The target is an immunity protein 35 domain-containing protein from Oxalobacteraceae; the stretch used here may be one domain of it.

Target sequence: MSPINDSSALKLAEAKVRELGAACGDEFEIFGEETQEIEQGWVFFYNSADYVRTRNPLSALAGNGPLLVLRDGRIAVLSTSVSWQEAVIQVPHAETGWVA

The binder is a nanobody, a single antibody domain that reaches its target mainly through its loops. Both chains are numbered sequentially from the first residue shown.

Starting binder sequence: QVQLVESGGGSVQAGGSLRLSCAASGSTLSNYNMAWFRQAPGKGREGVAVIRKDGTTADAVKGRFTISQDNAKNTLYLQMNSLKPEDTAMYYCAATRPSSSSASTFLSYYYQYWGQGTQVTVSS

The predicted pose of the binder on its target:
Amino acid sequence: MSPINDSSALKLAEAKVRELGAACGDEFEIFGEETQEIEQGWVFFYNSADYVRTRNPLSALAGNGPLLVLRDGRIAVLSTSVSWQEAVIQVPHAETGWVA
Amino acid sequence: QVQLVESGGGSVQAGGSLRLSCAASGSTLSNYNMAWFRQAPGKGREGVAVIRKDGTTADAVKGRFTISQDNAKNTLYLQMNSLKPEDTAMYYCAATRPSSSSASTFLSYYYQYWGQGTQVTVSS
């Protein structure tokens, strides 16, 4: 098992966010200051670039689940129907998971 | 932990007004950041108005809706004025502990407690 660091986790999250934005023809951006490190890895929060930069509530996306980057580099898209804290409980631990 | 129950939804003509209530039990509302969210069919839960523990408020409807609390009744309100057909949605009351950045109070996944919703329908 080769756990990644926070800098690598961020690069993975940025690539995913770019992919998600490109798929709908929009520019998305990570709230860097909102990132949460937890036991399983890192939770990254993102929204439209306009909302991240201006905080204009009219630009806020709905339905864009946060990204959990696991310590093995896998990414889980979290549900928006519960709090992010509840959503992460439902993701299996990558460090002890199927690799064994 | 807090339980939330919305009421006051219904049908109203465009330009009309409606007042939603959210009764809380199990904990005191004044200890939380509180918000109203809405969800139209096929869309995510959109933040409408927030009232933070420090008493500051904001809205995403250009001032047409006013969020308020009655701490004696442990009840959150949403006064909805100048209603438009695009305000048609299921409206939810939500609460979360005030440890999060205030910039995130409009985003559904920061909220830990939710009501079951009350429907608002605005006819043209």

The site on the target is largely greasy and aromatic. F45 and N47 lie in strands, Y51, P57, L58 and W84 in helices, and F31, P66 and T80 in loops. Two charged loop residues, E34 and R55, sit among them. The starting nanobody covers this surface mostly with CDR3: F106 rests on P57, L107 on F31 and Y51, and Y109 and Y110 on F45. S101 hydrogen-bonds to E34, and the side chain of S108 to the backbone of T80. Just past CDR2, A60 meets P57 and K62 meets L58.

All structures and all effects on binding described here are computed by a prediction model; none has been measured in a laboratory.

The first template is the starting nanobody. Does S104->F, in CDR3, make this binder a better binder?

Result: Yes, a much better one, by prediction. S104 has no steady contact with the target, whereas F104 lies against E34 and F45. Nearby, A103 now meets F31 and Y109 meets W84. The likely reason is that a large aromatic side chain covers greasy surface that serine leaves open. The mutation is kept, and this mutant becomes the template.

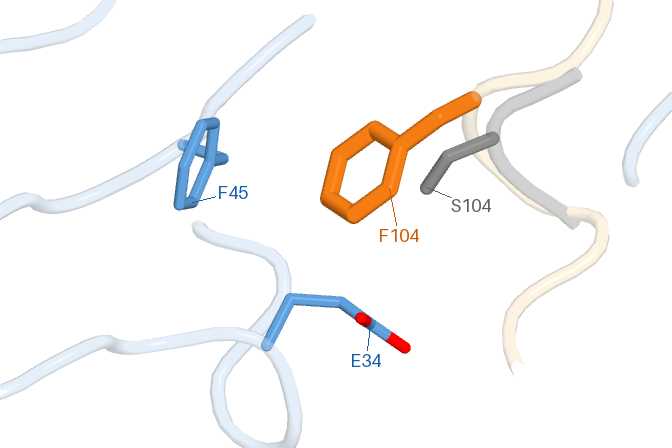
S104->F in close-up, with the old side chain in gray, the new one in orange and target residues E34 and F45 in blue. In every panel, a dashed line is a polar contact in that particular model; the discussion ignores those that don't recur across predictions.

Tell me whether the A58->Q variant, changed in CDR2, gains or loses affinity for the target.

Result: It gains affinity, according to the model. A58 is too short to make a steady contact, while Q58 reaches P57. Glutamine's extra length probably explains the new contact, and its polar end can stay comfortable near water. Q58 joins F104 in the template.

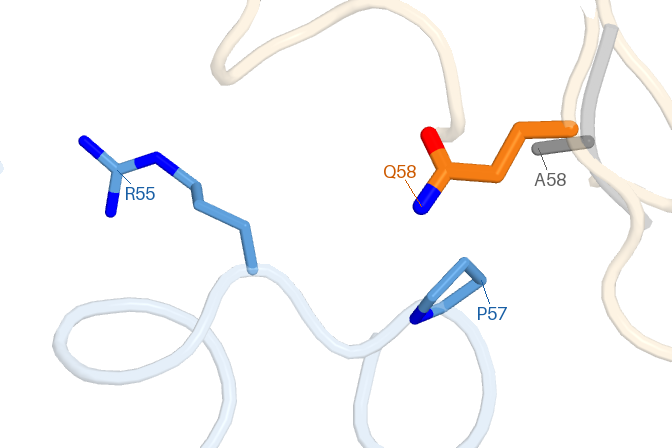
A58->Q in close-up, with target residues R55 and P57.

Is F106->M, in CDR3, a neutral change as far as binding goes?

Result: No, it's detrimental, with weaker binding predicted. F106 sits on P57, and so does M106, so the listed contacts don't account for the drop. One possibility is that a flat aromatic ring suits the proline better than a flexible chain does. The template keeps F106.

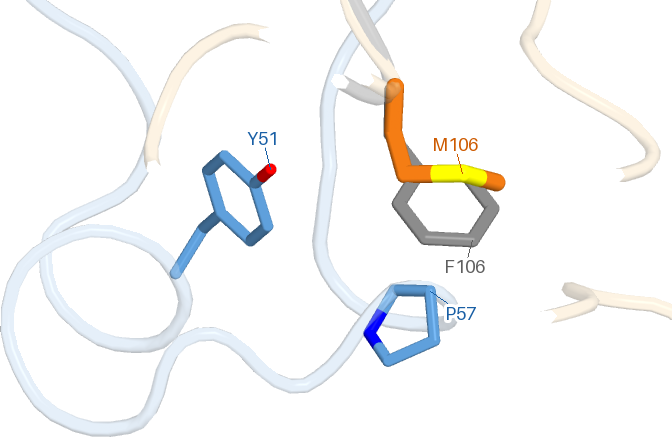
F106->M in close-up, with target residues Y51 and P57.

If it isn't too much trouble, could you let me know whether A103->W, S108->Y and Q112->L, all in CDR3 and made together, are likely to hurt the interaction with the target?

Result: Yes, the predicted harm is large. In the template, A103 touches F31 and its backbone hydrogen-bonds to Y51, the S108 side chain hydrogen-bonds to the backbone of T80, and Q112 only grazes S83. In the mutant, the model cannot place any of the three new side chains with confidence. Bulk may be the problem, since tryptophan and tyrosine replace two small residues, but the trio can't be separated. The template stays.

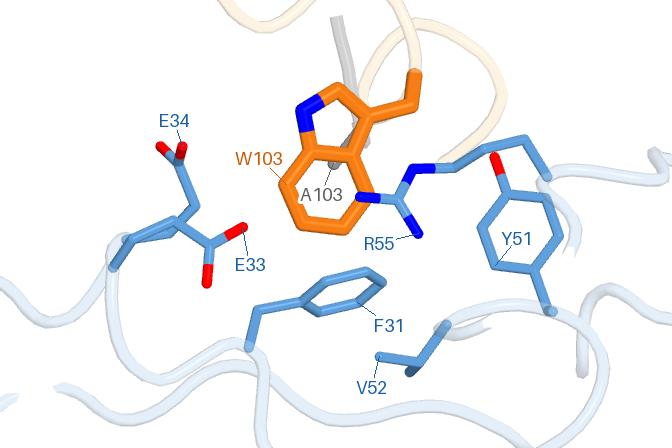
A103->W in close-up, with target residues F31, E33, E34, Y51, V52 and R55.

Should I expect Q58->F, in CDR2, to boost binding?

Result: No, expect a steep decline, the model says. Q58 touches P57, but F58 makes no steady contact with the target, and L107 loses its hold on F31. Aromatic bulk seems not to find a surface here, which probably leaves a greasy ring exposed. Q58 stays in the template.

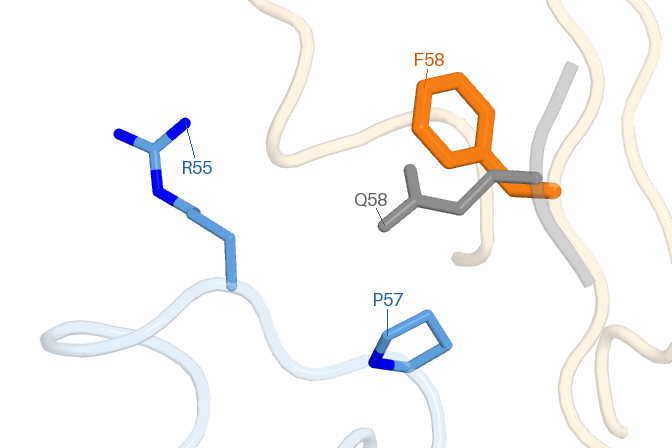
Q58->F in close-up, with target residues R55 and P57.

For my report I need a short answer, if you would be so kind: what is the expected effect of F106->V, in CDR3, on binding?

Result: Expected to diminish binding greatly. V106 still touches P57 and adds Y51, and Y110 gains F45 and W84. Against that, A103 and L107 both lose F31, and Y109 loses W84. Valine is smaller than phenylalanine and has no ring, so it may fill this spot poorly and let the loop resettle. F106 remains.

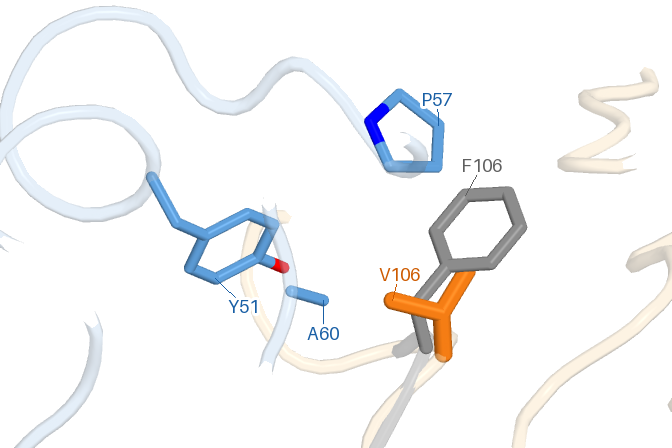
F106->V in close-up, with target residues Y51, P57 and A60.

Does S100->G, in CDR3, make this binder a better binder?

Result: No, it's predicted to be about the same. Neither S100 nor G100 has a steady contact with the target. The neighbouring S101 does gain some, leaning on E34 and hydrogen-bonding to R55, yet the prediction shows no clear benefit from them. The template is unchanged and keeps S100.

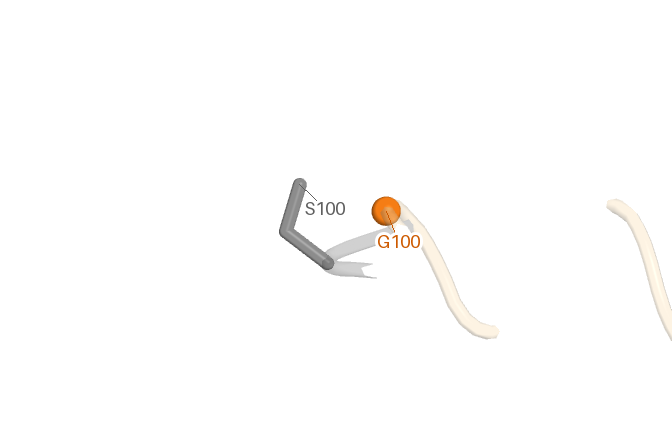
S100->G in close-up, with no target residue close enough to be drawn.

Tell me whether the variant carrying F104->L, L107->M and Q112->E, all in CDR3, gains or loses affinity for the target.

Result: Neither; predicted affinity is about the same. L104 keeps the contacts of F104 with F31, E34 and F45. M107 gives up F31 and Y51 for N47, E112 loses the slight touch on S83, and Y109 gains T80. All the swaps at 104 and 107 are greasy for greasy, which may be why they are tolerated, though individual effects could be cancelling out. None is carried forward.

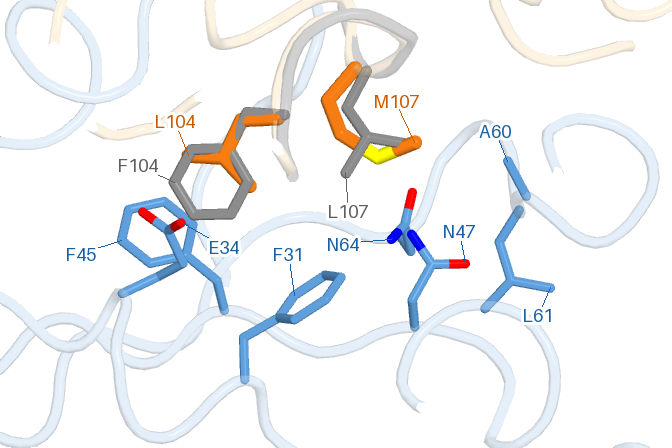
F104->L and L107->M in close-up, with target residues F31, E34, F45, N47, A60, L61 and N64.

Is A103->E, in CDR3, a neutral change as far as binding goes?

Result: No, it's detrimental, and strongly so in the prediction. A103 touches F31, and its backbone hydrogen-bonds to Y51; E103 has neither contact. It forms a salt bridge with R55 but also brings its negative charge close to E34, which is negative too. F104 loses F45, while R45 gains S81 and Y110 gains F45 and W84. Repulsion from E34 probably helps cancel the value of the salt bridge. A103 stays.

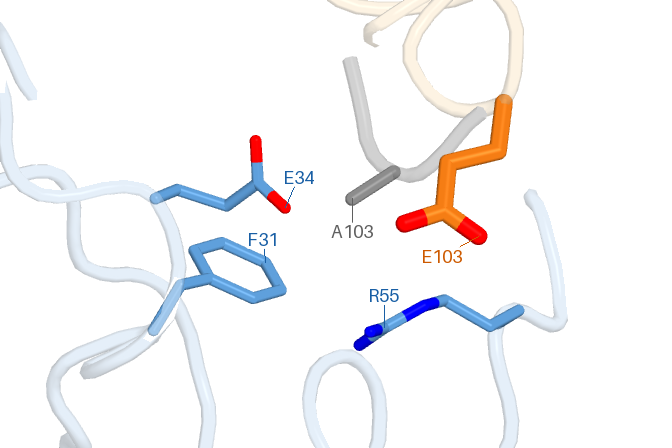
A103->E in close-up, with target residues F31, E34 and R55.

If it isn't too much trouble, could you let me know whether L107->I, in CDR3, is likely to hurt the interaction with the target?

Result: Yes, it likely hurts it badly, as modelled. L107 nestles against F31 and Y51, but I107 can't be placed with confidence. The two side chains match in size and greasiness, so the difference in their branching is the likeliest cause. The template keeps L107.

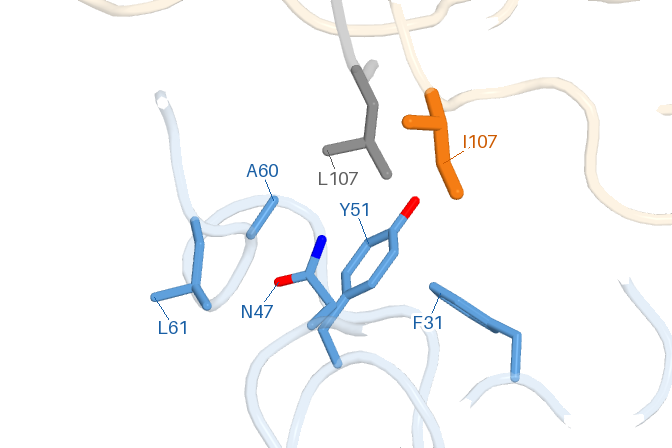
L107->I in close-up, with target residues F31, N47, Y51, A60 and L61.

Should I expect Y109->N, in CDR3, to boost binding?

Result: No, expect a large decline, by prediction. Y109 lies against F45, P66 and W84, and its backbone pairs with that of W84. With N109 the model has no reliable placement. A small polar side chain is probably a poor substitute for an aromatic ring among such greasy neighbours. Y109 stays.

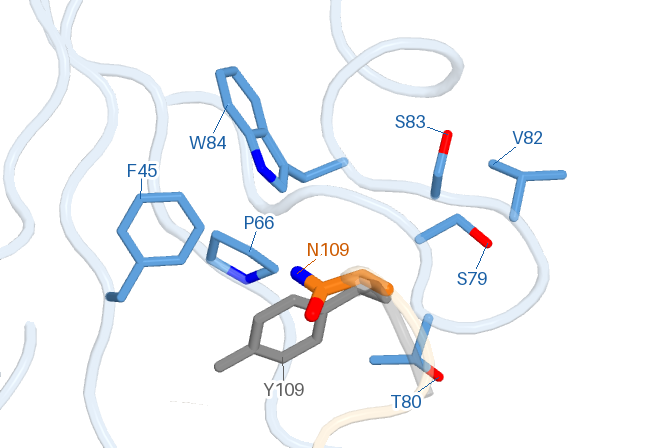
Y109->N in close-up, the variant laid onto the earlier design's pose, with target residues F45, P66, S79, T80, V82, S83 and W84.

For my report I need a short answer, if you would be so kind: what is the expected effect of S108->R, Y111->M and Q112->E, made together in CDR3, on binding?

Result: Expected to diminish binding greatly. The S108 side chain hydrogen-bonds to the backbone of T80, while Y111 and Q112 only brush S83. None of the replacements is placed with confidence. Arginine is much larger than serine and may not fit where S108 does, but this mutant can't show which mutation does the damage. The template is unchanged.

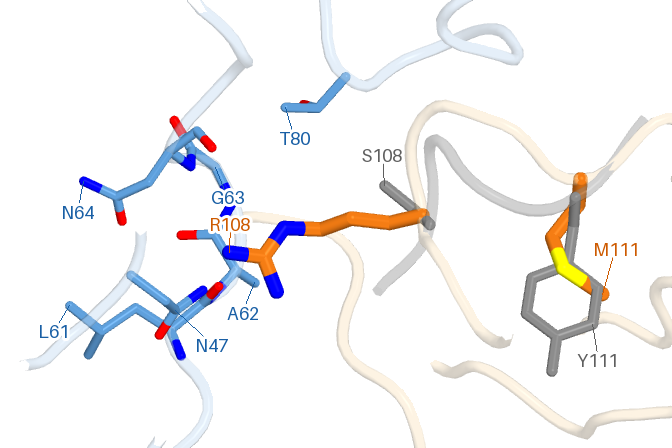
S108->R and Y111->M in close-up, the variant laid onto the earlier design's pose, with target residues N47, L61, A62, G63, N64 and T80.

Does A103->S, in CDR3, make this binder a better binder?

Result: No, it's predicted to be about the same. S103 keeps the contact with F31 and the backbone hydrogen bond to Y51, and it adds contact and a hydrogen bond with R55. Serine is nearly as small as alanine, which probably explains why it fits, but the added bond brings no clear predicted gain. The template keeps A103.

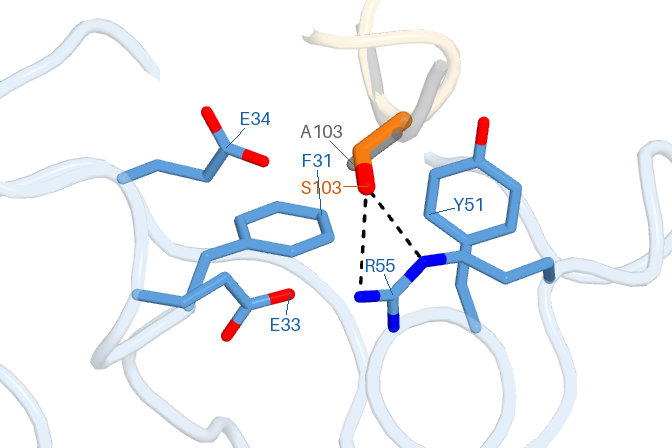
A103->S in close-up, with target residues F31, E33, E34, Y51 and R55.

Tell me whether the Y111->M variant, changed in CDR3, gains or loses affinity for the target.

Result: It loses a great deal of affinity, the model predicts. Y111 only skims S83, and M111 has no dependable placement, so the contacts don't explain so large a drop. Tyrosine may matter more for supporting the loop than for touching the target. This mutation alone is enough for a large predicted loss, so it could account for much of the damage in the earlier trio that contained it. Y111 stays.

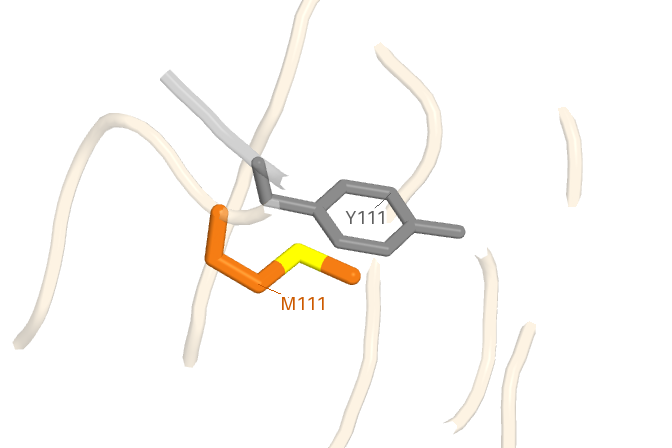
Y111->M in close-up, with no target residue close enough to be drawn.

Is D59->F, in CDR2, a neutral change as far as binding goes?

Result: No, it's detrimental, with weaker binding predicted. D59 and F59 both make only slight contact with P57, but the neighbouring A60 loses its own contact there. The bulky ring may be crowding A60 away from the proline. D59 stays in the template.

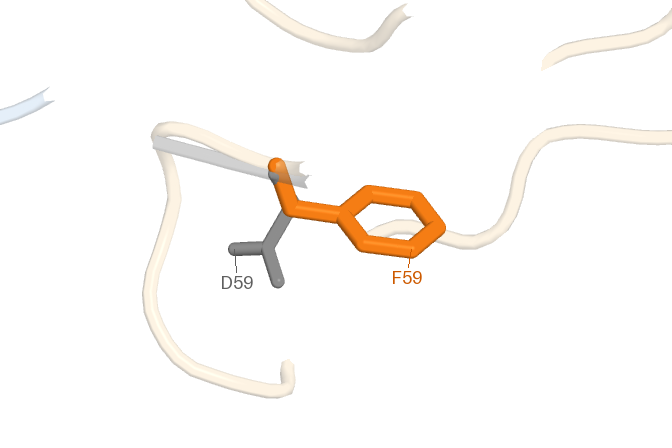
D59->F in close-up, with no target residue close enough to be drawn.

If it isn't too much trouble, could you let me know whether S100->G, Y109->F and Q112->E, all in CDR3 and made together, are likely to hurt the interaction with the target?

Result: No, they should actually help, by prediction. F109 keeps every contact of Y109: F45, P66, W84 and the backbone pairing with W84. G100 now skims E34, and E112 grazes S83 as Q112 does. S101 gains contact with E34 and a hydrogen bond to R55, though its side chain gives up its bond to E34, and Q58 loses P57. Losing tyrosine's polar hydroxyl may suit the greasy pocket, but S100->G alone is about neutral and the other two aren't tested alone, so the credit stays shared. All three mutations enter the template.

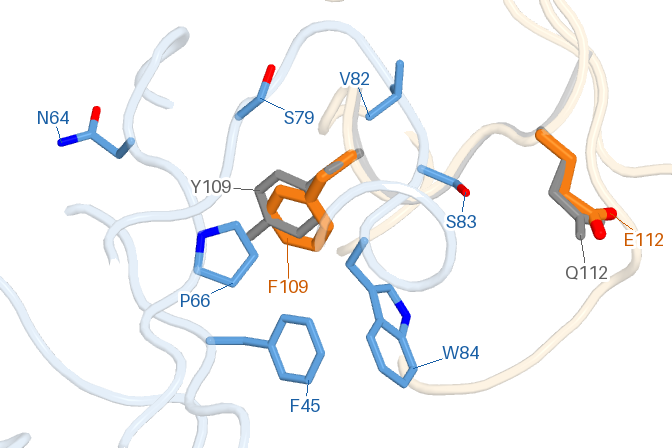
Y109->F and Q112->E in close-up, with target residues F45, N64, P66, S79, V82, S83 and W84.

This last template is the best design overall, predicted to bind far better than the starting nanobody. It carries A58->Q, S100->G, S104->F, Y109->F and Q112->E.

Final binder sequence: QVQLVESGGGSVQAGGSLRLSCAASGSTLSNYNMAWFRQAPGKGREGVAVIRKDGTTQDAVKGRFTISQDNAKNTLYLQMNSLKPEDTAMYYCAATRPSGSSAFTFLSFYYEYWGQGTQVTVSS

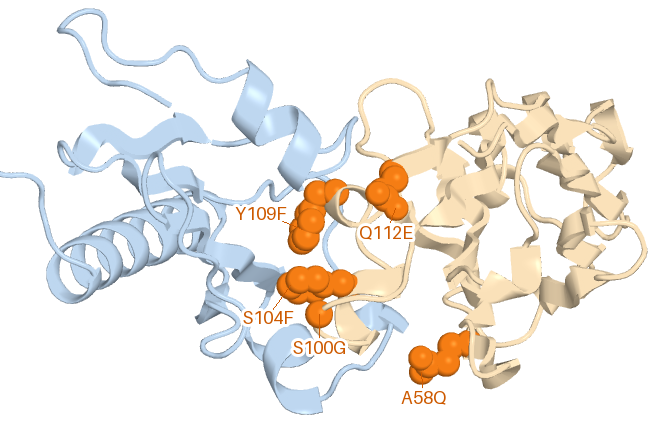
The whole final complex, with the target in pale blue, the binder in pale orange and the side chains that differ from the start as orange spheres.

So what does this target want from a binder? The predictions favor a greasy, well-shaped CDR3. Position 109 wants an aromatic ring against F45, P66 and W84: tyrosine and phenylalanine both serve, and asparagine does not. Position 104 wants a large greasy side chain near F31, E34 and F45; phenylalanine far outdoes serine, and leucine holds up, though only seen alongside other changes. Position 106 favors phenylalanine on P57 over methionine or valine. Position 107 favors leucine over isoleucine, with methionine tolerated in combination.

Position 103 wants something small, alanine or serine, and a negative charge there sits too close to E34. In CDR2, position 58 favors glutamine over alanine or phenylalanine, even though its contact with P57 is gone in the final model, and position 59 favors aspartate over phenylalanine. Y111 is best left alone despite its slight contact. S108, with its hydrogen bond to T80, also looks worth keeping, but it changes only in company, so that advice is tentative.